Mutations in a minibinder against a melon ubiquitin-like protease domain

The binder covers a mixed surface on its target, the ubiquitin-like protease family profile domain-containing protein of Cucumis melo. A patch of methionine, tyrosine and leucine lies beside an acidic helix, with a histidine- and lysine-bearing loop nearby. All structures and outcomes here come from computation, so changes in binding are predicted rather than measured.

Target sequence: MSRKGYANLAYELDELVATNKNEDILTDALGSKEHGGREHSTRKDVVYPSNYTDVNEIIKLLNRHAVNNMKDVDMICIPMNELIFGSDKFVYLASEDFLHYCGMVEIGYMCILAHITCLWDKCDFARNVFVIDQSKISSHIKDRDLRSRNLTNQLEAVNLEQKVLIPYNTGFHWMLHVIDLRENCIYVLDSLRSKVNEDIHGIINVLICIQFIYMQCPRQLDSVGCGYYVQKYIHEIVYNSSTSITSLFNTKNVYRQEDIDEIRTEWAAFVSRFL

Starting binder: MMVENLETVVASNLPSSKKIIRRLLEIYRKEYPEEVFKKGVEYVLDSIEGKEELRKIFEEFLK

Backbone model:
């Protein structure tokens, strides 16, 4: 694990909490679970430095901008490429979202969507994947049959050559499902190696005769890193789109902090363009 | 689309979710005729499972 990046961000998070009050901010940062789960002068020229040399530096600058230059009512609006979901969708982020991302606290779906948008902007290979909009299959939707129909409707647009990515949140944990329609199987990339999640299985069971394959993907060692792991999985799949999922993720390793910091730098550089 | 954007934020579990929802609702209230706005908000509210704090915000805008 990177000790440098974690220590800096933990310090900044502690200072933020002391400045802005109370545990409510930390509770929200940890995913706002019902069981509570738990975690200067400003530089205006930071938006897109052309030669980053230090992962901690861009994160520090973004964090500083969020603290000093974003008012409580400010939010940024990042347009997603319309080809991602077939419609005009937007990512919305407010200062807390930046502070939590810079602090390595649990992240929301909008942070993952910003990253997906970044990948579509940077990498031609992003067109070799198809992303399912998790917000249309989320457990926050009462009607389970609607969730299944929304999944099926999205799958109708898939090219059989594309890997299908389903980011999924259980309410407190991010994981990634990857469907291969040619092989009629689904790979489960779960950084915690959790028990089978019956909710997502029920939604996917609309796909008759699909085999679930639980991958030995890189494993998170903390309780908050799952969103960053999903970002890393998506990055790896996009940049290695000709490699089978089994070849790409058949490992028992953890990601090092440097690997995670690469993703965080990519994210921070991208979202800084909209500040 | 108002409904789609609101549903995405509801599903996002952001630390800022309440702030963003409130801000979007303020924007949409001005952009849409009152009847269309309230129908869209009612649709989102009726479709949500849980999310008590967000539900209170939606209900506030239906008054």
């Amino acid at each position: 694990m990177s000790r440098k990046g974690y220590a800096n961000l933990a310090y900044e998070l502690d200072e933020l909490v002391a400045t802005n009050k109370n545990e409510d901010i930390l509770t929200d940062a940890l995913g706002s679970k019902e069981h509570g789960g738990r975690e200067h002068s400003t530089r205006k020229d930071v938006v897109y430095p052309s030669n980053y040399t230090d992962v901690n530096e861009i994160i520090k600058l973004l964090n500083r901008h969020a603290v000093n230059n974003m008012k409580d009512v400010d939010m940024i609006c990042i347009p997603m490429n319309e080809l991602i979901f077939g419609s005009d969708k937007f990512v919305y982020l407010a200062s807390e979202d930046f502070l939590h991302y810079c602090g390595m606290v649990e992240i929301g779906y909008m942070c993952i969507l910003a990253h997906i948008t970044c990948l579509w902007d940077k990498c031609d290979f992003a067109r070799n994947v198809f992303v399912i909009d998790q917000s249309k299959i989320s457990s926050h939707i009462k009607d389970r049959d609607l969730r299944s129909r929304n999944l099926t409707n999205q799958l109708e647009a898939v090219n059989l050559e594309q890997k299908v990515l389903i980011p999924y949140n259980t309410g407190f944990h991010w994981m990634l499902h990857v469907i291969d329609l040619r092989e009629n199987c689904i790979y489960v990339l779960d950084s915690l190696r959790s028990k089978v999640n019956e909710d997502i299985h029920g939604i996917i069971n609309v796909l008759i005769c699909i085999q679930f394959i639980y991958m030995q993907c890189p494993r998170q060692l903390d309780s908050v890193g799952c969103g960053y792991y999903v970002q890393k999985y998506i990055h790896e799949i996009v940049y290695n789109s000709s490699t089978s999922i089994t070849s790409l993720f058949n490992t028992k390793n953890v990601y090092r902090q440097e690997d995670i910091d690469e993703i965080r730098t990519e994210w921070a550089a991208f979202v800084s363009r909209f500040l | 689309m108002m409904v789609e954007n609101l549903e995405t934020v509801v599903a996002s579990n952001l630390p800022s979710s309440k702030k963003i929802i409130r801000r979007l609702l303020e924007i949409y209230r001005k952009e849409y005729p009152e009847e269309v706005f309230k129908k869209g908000v009612e649709y989102v509210l009726d479709s949500i499972e849980g999310k008590e704090e967000l539900r209170k915000i939606f209900e506030e805008f239906l008054k």

Initially, the binder's first two helices and their connecting loop cover target Met75, Tyr92, Asp97 and Met110, while its third helix and following loop meet target His140 and Lys142. Mutations are always in the binder. Each design is built on and compared with the reference, the best design so far.

(1) Aspartate goes in place of Ser16, valine in place of Leu24 and glutamate in place of Asp46. Ser16, in the first loop, hydrogen-bonds to target Asp97; Leu24 rests on target Met75 and Tyr92; Asp46 bonds through its backbone to target Lys142. The design comes out far behind in the prediction, with no reliable binding mode. Repulsion between Asp16 and the acidic helix is one plausible cause.

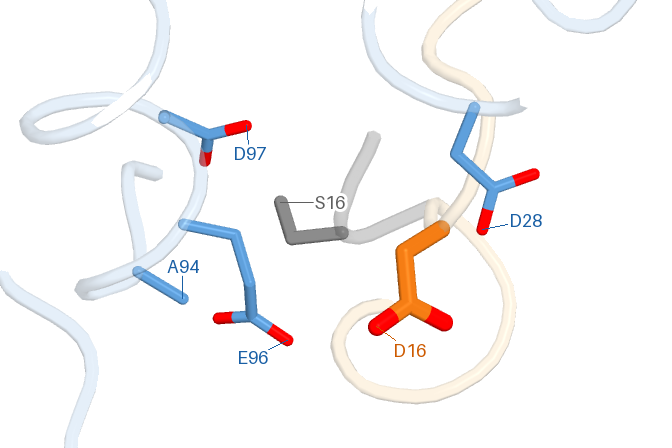
Aspartate (orange) in place of Ser16 (gray), overlaid on the earlier pose near target Glu96 and Asp97 (blue). Throughout, dashed lines are the polar contacts of just the one model drawn; the text follows the consensus of the predictions, so the two can differ.

(2) This design has aspartate in place of Glu4, which forms salt bridges with target Lys89 and Lys136, and methionine in place of Ile27, which grazes target Met75. It outperforms the reference in silico and replaces it. Asp4 keeps both bridges, Met27 makes no lasting contact, and binder Glu7 gains a bridge to target Lys136. That extra pairing may help, though neither mutation can be credited alone.

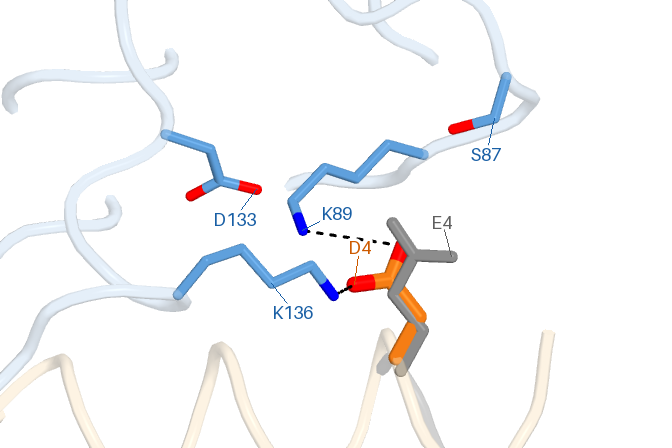
Aspartate in place of Glu4, with target Lys89, Asp133 and Lys136.

(3) Arginine is put in place of Asn5, tyrosine in place of Val9 and glutamine in place of Glu49. The original residues touch, respectively, target Tyr92, Met110 and the His140–Lys142 loop. Together the mutations are expected to reduce affinity. Tyr9 hydrogen-bonds to target Asp97 and the Tyr92 backbone, and Gln49 to the target Ser139 backbone, but the binder shifts and its Thr8 leaves target Ser135. Added bulk may displace the first helix.

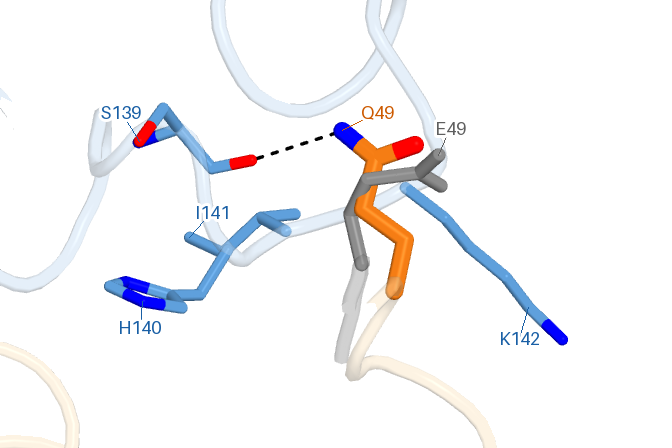
Glutamine in place of Glu49 near target Ser139 to Lys142, with the old binder overlaid on the new pose.

(4) The mutations are methionine in place of Asn13, phenylalanine in place of Leu14 and tyrosine in place of Lys18. Asn13 brushes the target, Leu14 lies against target Asp97, Gly108 and Met110, and Lys18 has no stable partner. The design underperforms in silico. Met13 meets target His140, while Phe14 trades target Met110 for His100, Glu106 and Ile107. Binder Ser12 loses its main-chain pairing with target Tyr109, suggesting that larger residues distort the loop.

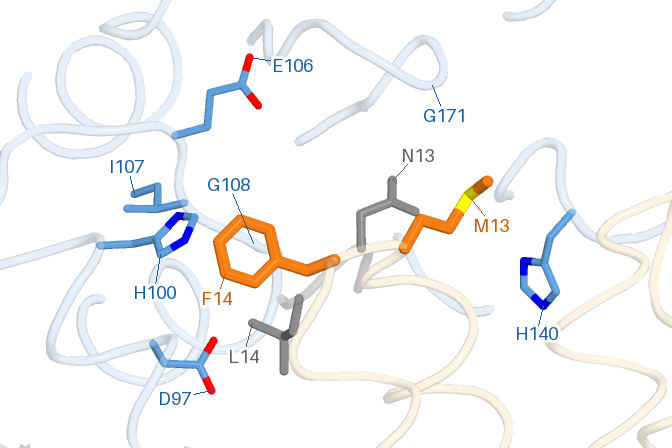
Phenylalanine in place of Leu14 and methionine in place of Asn13, with target Asp97, His100 and His140.

(5) Glycine stands in place of Lys19, a second-helix residue that bridges to target Glu96 and hydrogen-bonds to the target Asp72 backbone. A large reduction in affinity is expected. Gly19 makes neither contact, and binder Leu14 slips off target Asp97 and Met110. The lysine probably anchors this acidic edge, and glycine may also loosen the helix.

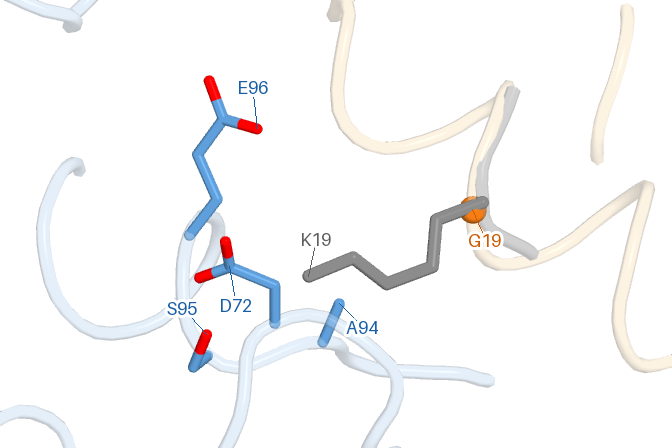
Glycine in place of Lys19, with target Asp72 and Glu96.

(6) Leucine in place of Asn5, which lies against target Tyr92, is combined with aspartate in place of Asn13, which skims target Gly108, His140, Asn169 and Gly171. In the prediction this pair comes out far behind. No dependable complex emerges, so contacts cannot show which mutation is responsible.

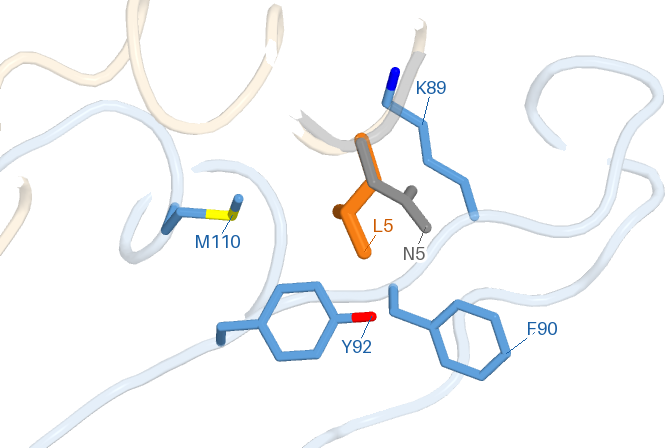
Leucine in place of Asn5, overlaid on the earlier pose near target Lys89 and Tyr92.

(7) The loop takes glutamine in place of Leu14, whose neighbours are target Asp97, Gly108 and Met110. This mutation is expected to enhance affinity, and the design becomes the reference. Gln14 still touches target Met110 but also hydrogen-bonds to target Asp97 and the Tyr92 backbone, and binder Asn5 gains a bond to target Tyr92. The amide apparently satisfies polar groups that neither leucine nor phenylalanine can.

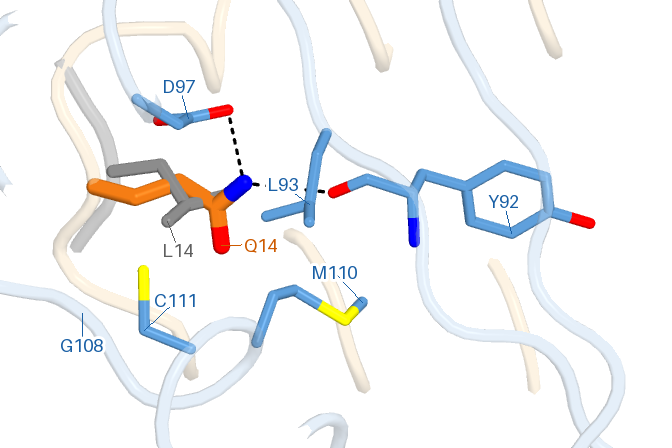
Glutamine in place of Leu14, with target Tyr92, Asp97 and Met110.

(8) Histidine is introduced in place of Ser16, a hydrogen-bond partner of target Asp97, and tyrosine in place of Ser47, whose backbone pairs with that of target Lys142. The result underperforms the reference in silico. Both bonds survive, and Tyr47 reaches target Ile141 and Leu146. However, binder Asn5 and Ser12 lose hydrogen bonds to target Tyr92 and Tyr109, so the larger rings may unsettle the first helix.

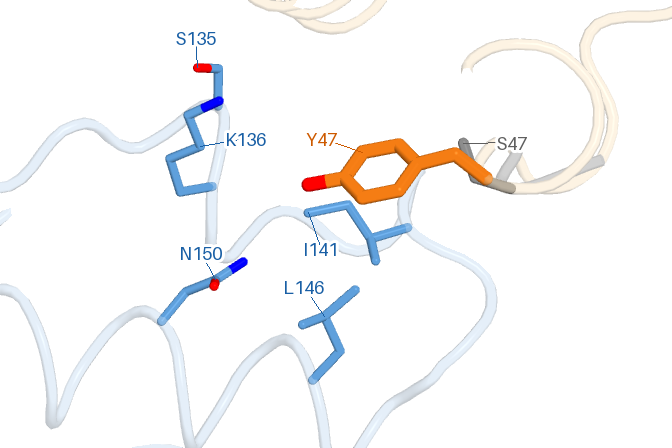
Tyrosine in place of Ser47, with target Ile141 and Leu146.

(9) The first helix receives glutamate in place of Asp4, the partner of target Lys89 and Lys136, and leucine in place of Ala11, which touches target Ser135. Predicted affinity is essentially unchanged, and neither mutation is kept. Glu4 preserves the salt bridges, and Leu11 extends to target Ser138, His140 and Ile141. Packing lost by binder Asn5 and Thr8 may offset this gain.

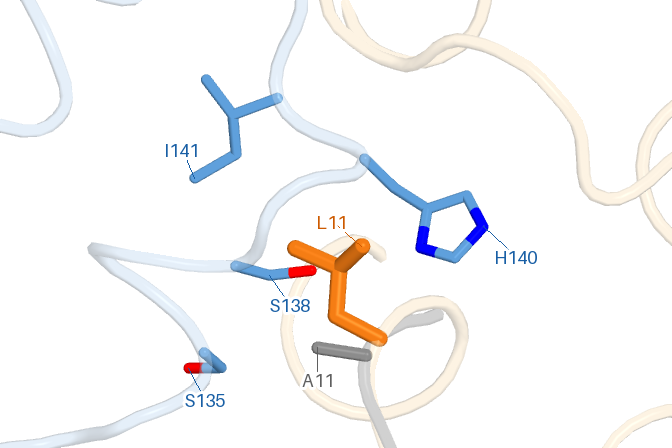
Leucine in place of Ala11, with target Ser135, Ser138, His140 and Ile141.

(10) Here tyrosine is in place of Asn5, which hydrogen-bonds to target Tyr92, and methionine in place of Arg23, which leans on target Met75. The design comes out behind in the prediction. Tyr5 bonds instead to the backbone of target Asp88 and Phe90, and Met23 spreads over target Val73 to Met75. Binder Thr8 loses its hold on target Lys89, possibly outweighing these additions.

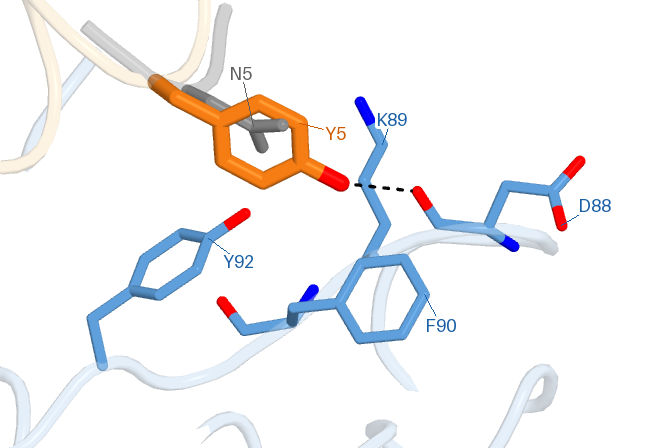
Tyrosine in place of Asn5, with target Asp88, Phe90 and Tyr92.

(11) This design carries glutamate in place of Asp4, glutamate in place of Pro15 and leucine in place of Lys51. Asp4 bridges the target lysines, Pro15 sits on target Glu96, Asp97 and His100, and Lys51 grazes target His140. It underperforms by a wide margin in silico and cannot be placed reliably. Since design 9 accommodates Glu4, suspicion falls mainly on Glu15, which removes a rigid residue and adds negative charge beside two target carboxylates.

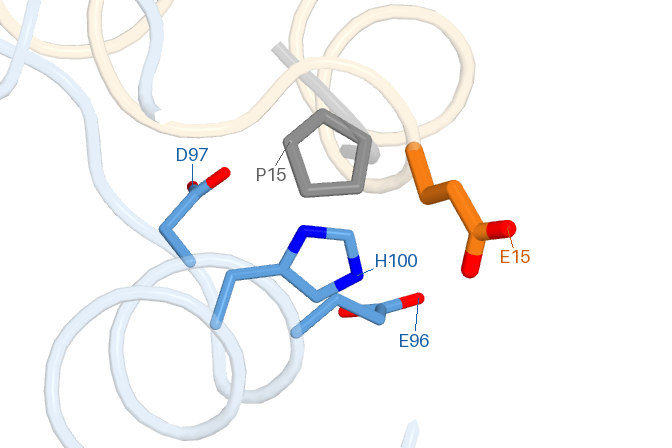
Glutamate in place of Pro15, overlaid on the earlier pose near target Glu96, Asp97 and His100.

(12) The sole mutation is glutamine in place of Glu49, which touches target His140 and Lys142 and pairs with the His140 backbone. It comes out level in the prediction, and the reference stands. Gln49 adds a hydrogen bond to the target Ser139 backbone, perhaps merely compensating for the charge removed near target Lys142.

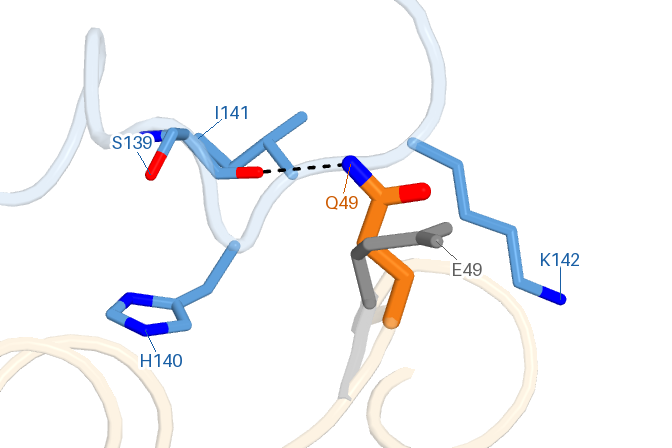
Glutamine in place of Glu49 beside target Ser139 and His140, with the old binder overlaid on the new pose.

(13) Methionine appears in place of Val9, asparagine in place of Ser16 and arginine in place of Lys51. The old residues contact target Met110, Asp97 and, faintly, His140, respectively. Affinity is expected to fall sharply. The new residues keep those partners, but binder Gln14 loses its bond to the target Tyr92 backbone and its packing on target Asp97 and Met110. Larger neighbours at positions 9 and 16 may crowd it out.

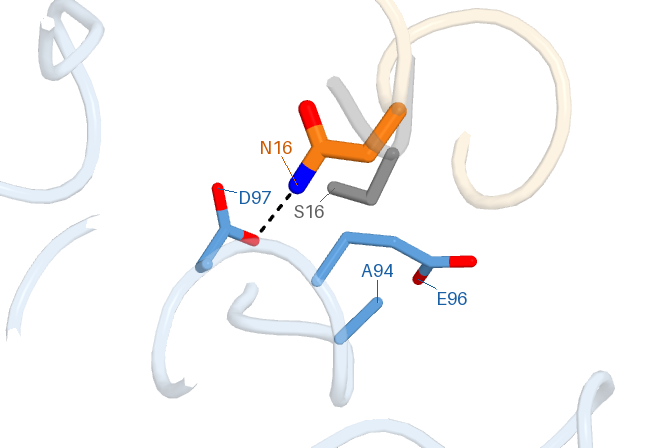
Asparagine in place of Ser16, with target Ala94, Glu96 and Asp97.

(14) Glycine is placed in the first helix in place of Ala11, which nestles against target Ser135. The design comes out far behind in the prediction, lacking any trustworthy pose. As leucine is tolerated here in design 9, the likely problem is glycine's flexibility and lack of a side chain.

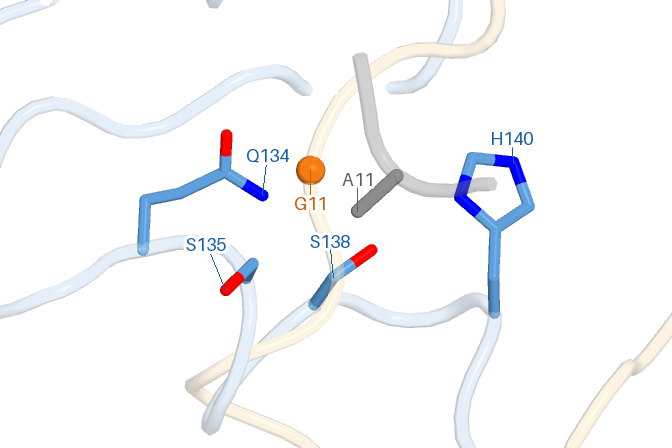
Glycine in place of Ala11, overlaid on the earlier pose near target Ser135 and His140.

(15) The binder takes phenylalanine in place of Ile20, tyrosine in place of Arg23 and methionine in place of Lys51. Ile20 fits against target Met75, Tyr92 and Leu93, Arg23 touches target Met75, and Lys51 brushes target His140. The combination underperforms markedly in silico. The binder moves: Phe20 loses target Leu93, Tyr23 leaves target Met75, and Asn5 parts from target Tyr92, although Met51 settles on target His140. The aromatic rings may be too bulky for the hydrophobic patch.

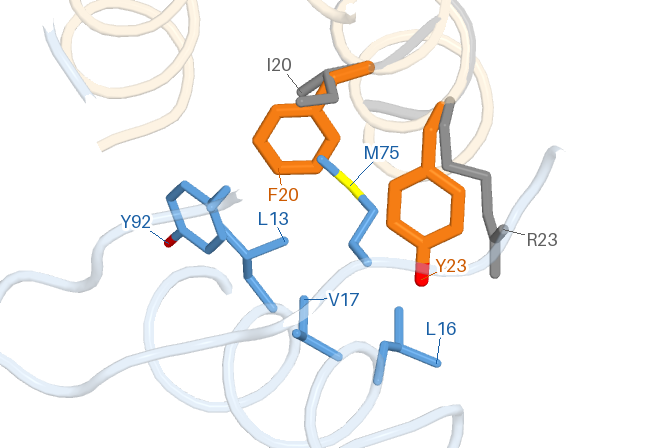
Phenylalanine in place of Ile20 and tyrosine in place of Arg23 near target Met75 and Tyr92, with the old binder overlaid on the new pose.

(16) Methionine in place of Glu7 accompanies aspartate in place of Tyr28 and glutamine in place of Glu49. Glu7 bridges to target Lys136, Tyr28 skims target Tyr92, and Glu49 adjoins target His140 and Lys142. The design comes out ahead in the prediction and is the new reference. Met7 packs against target Ile141, Asp28 has no consistent partner, and Gln49 again bonds to the target Ser139 backbone. Because Gln49 alone is neutral, the gain probably involves the other mutations, perhaps through Met7's hydrophobic contact.

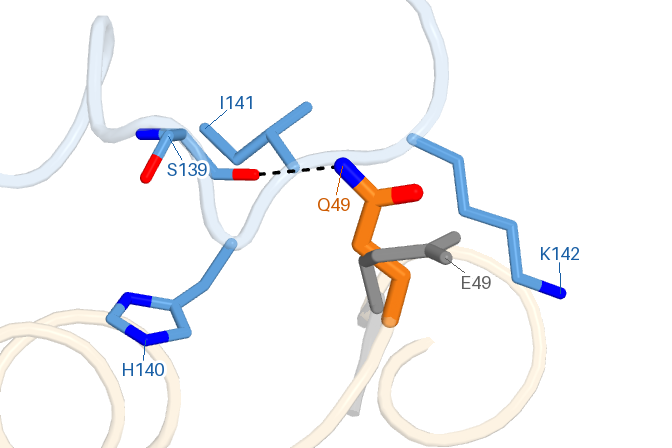
Glutamine in place of Glu49, with target Ser139, His140 and Lys142.

(17) The second helix has alanine in place of Ser17, which makes no persistent target contact. This mutation is expected to reduce affinity, and the reference is retained. Ala17 is equally detached, yet binder Asn5 loses its hydrogen bond to target Tyr92. Direct contacts do not explain the result; serine may help shape the start of this helix.

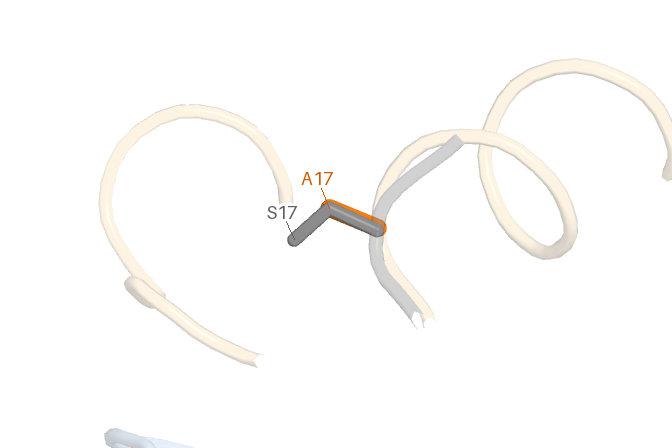
Alanine in place of Ser17, with no target residue close enough to draw.

Design 16 is the best overall, far ahead of the starting binder in the prediction and with a confidently modelled interface. It carries Asp4 and Met27 from design 2, Gln14 from design 7, and its own Met7, Asp28 and Gln49.

Final binder: MMVDNLMTVVASNQPSSKKIIRRLLEMDRKEYPEEVFKKGVEYVLDSIQGKEELRKIFEEFLK

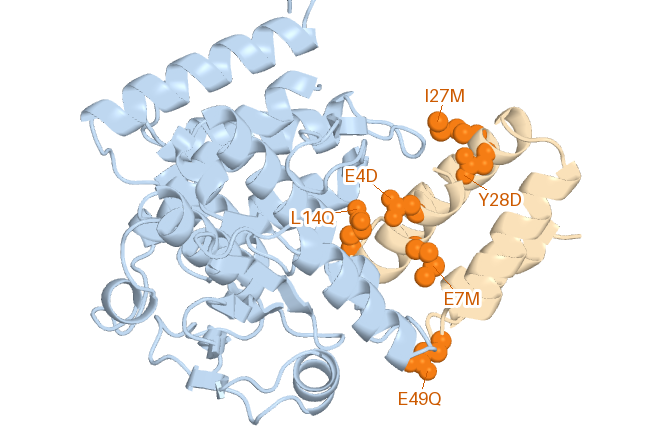
The final complex, with the target pale blue, the binder pale orange and the mutated side chains as orange spheres.

The predictions favor a binder that meets the target's acidic helix with glutamine at position 14, hydrogen-bonded to target Asp97 and the Tyr92 backbone, and lysine at 19, paired with target Glu96. Binder Pro15, Ser16 and Ser17 are best retained. Along the first helix, they favor an acid at 4 for target Lys89 and Lys136, Asn5 against target Tyr92, and an undisturbed Thr8 and Ser12. Aliphatic residues at 20 and 24 cover the patch around target Met75 and Tyr92, while positions 46, 47 and 49 hold the target His140–Lys142 loop largely through backbone bonds. Methionine at 7 appears compatible with target Ile141.

The predictions disfavor glycine at binder positions 11 and 19. Less certainly, because these mutations occur only in combinations, they disfavor acids at 15 or 16 and bulkier side chains at 5, 9, 14, 16 and 20. New contacts seldom help in these models when established ones are displaced.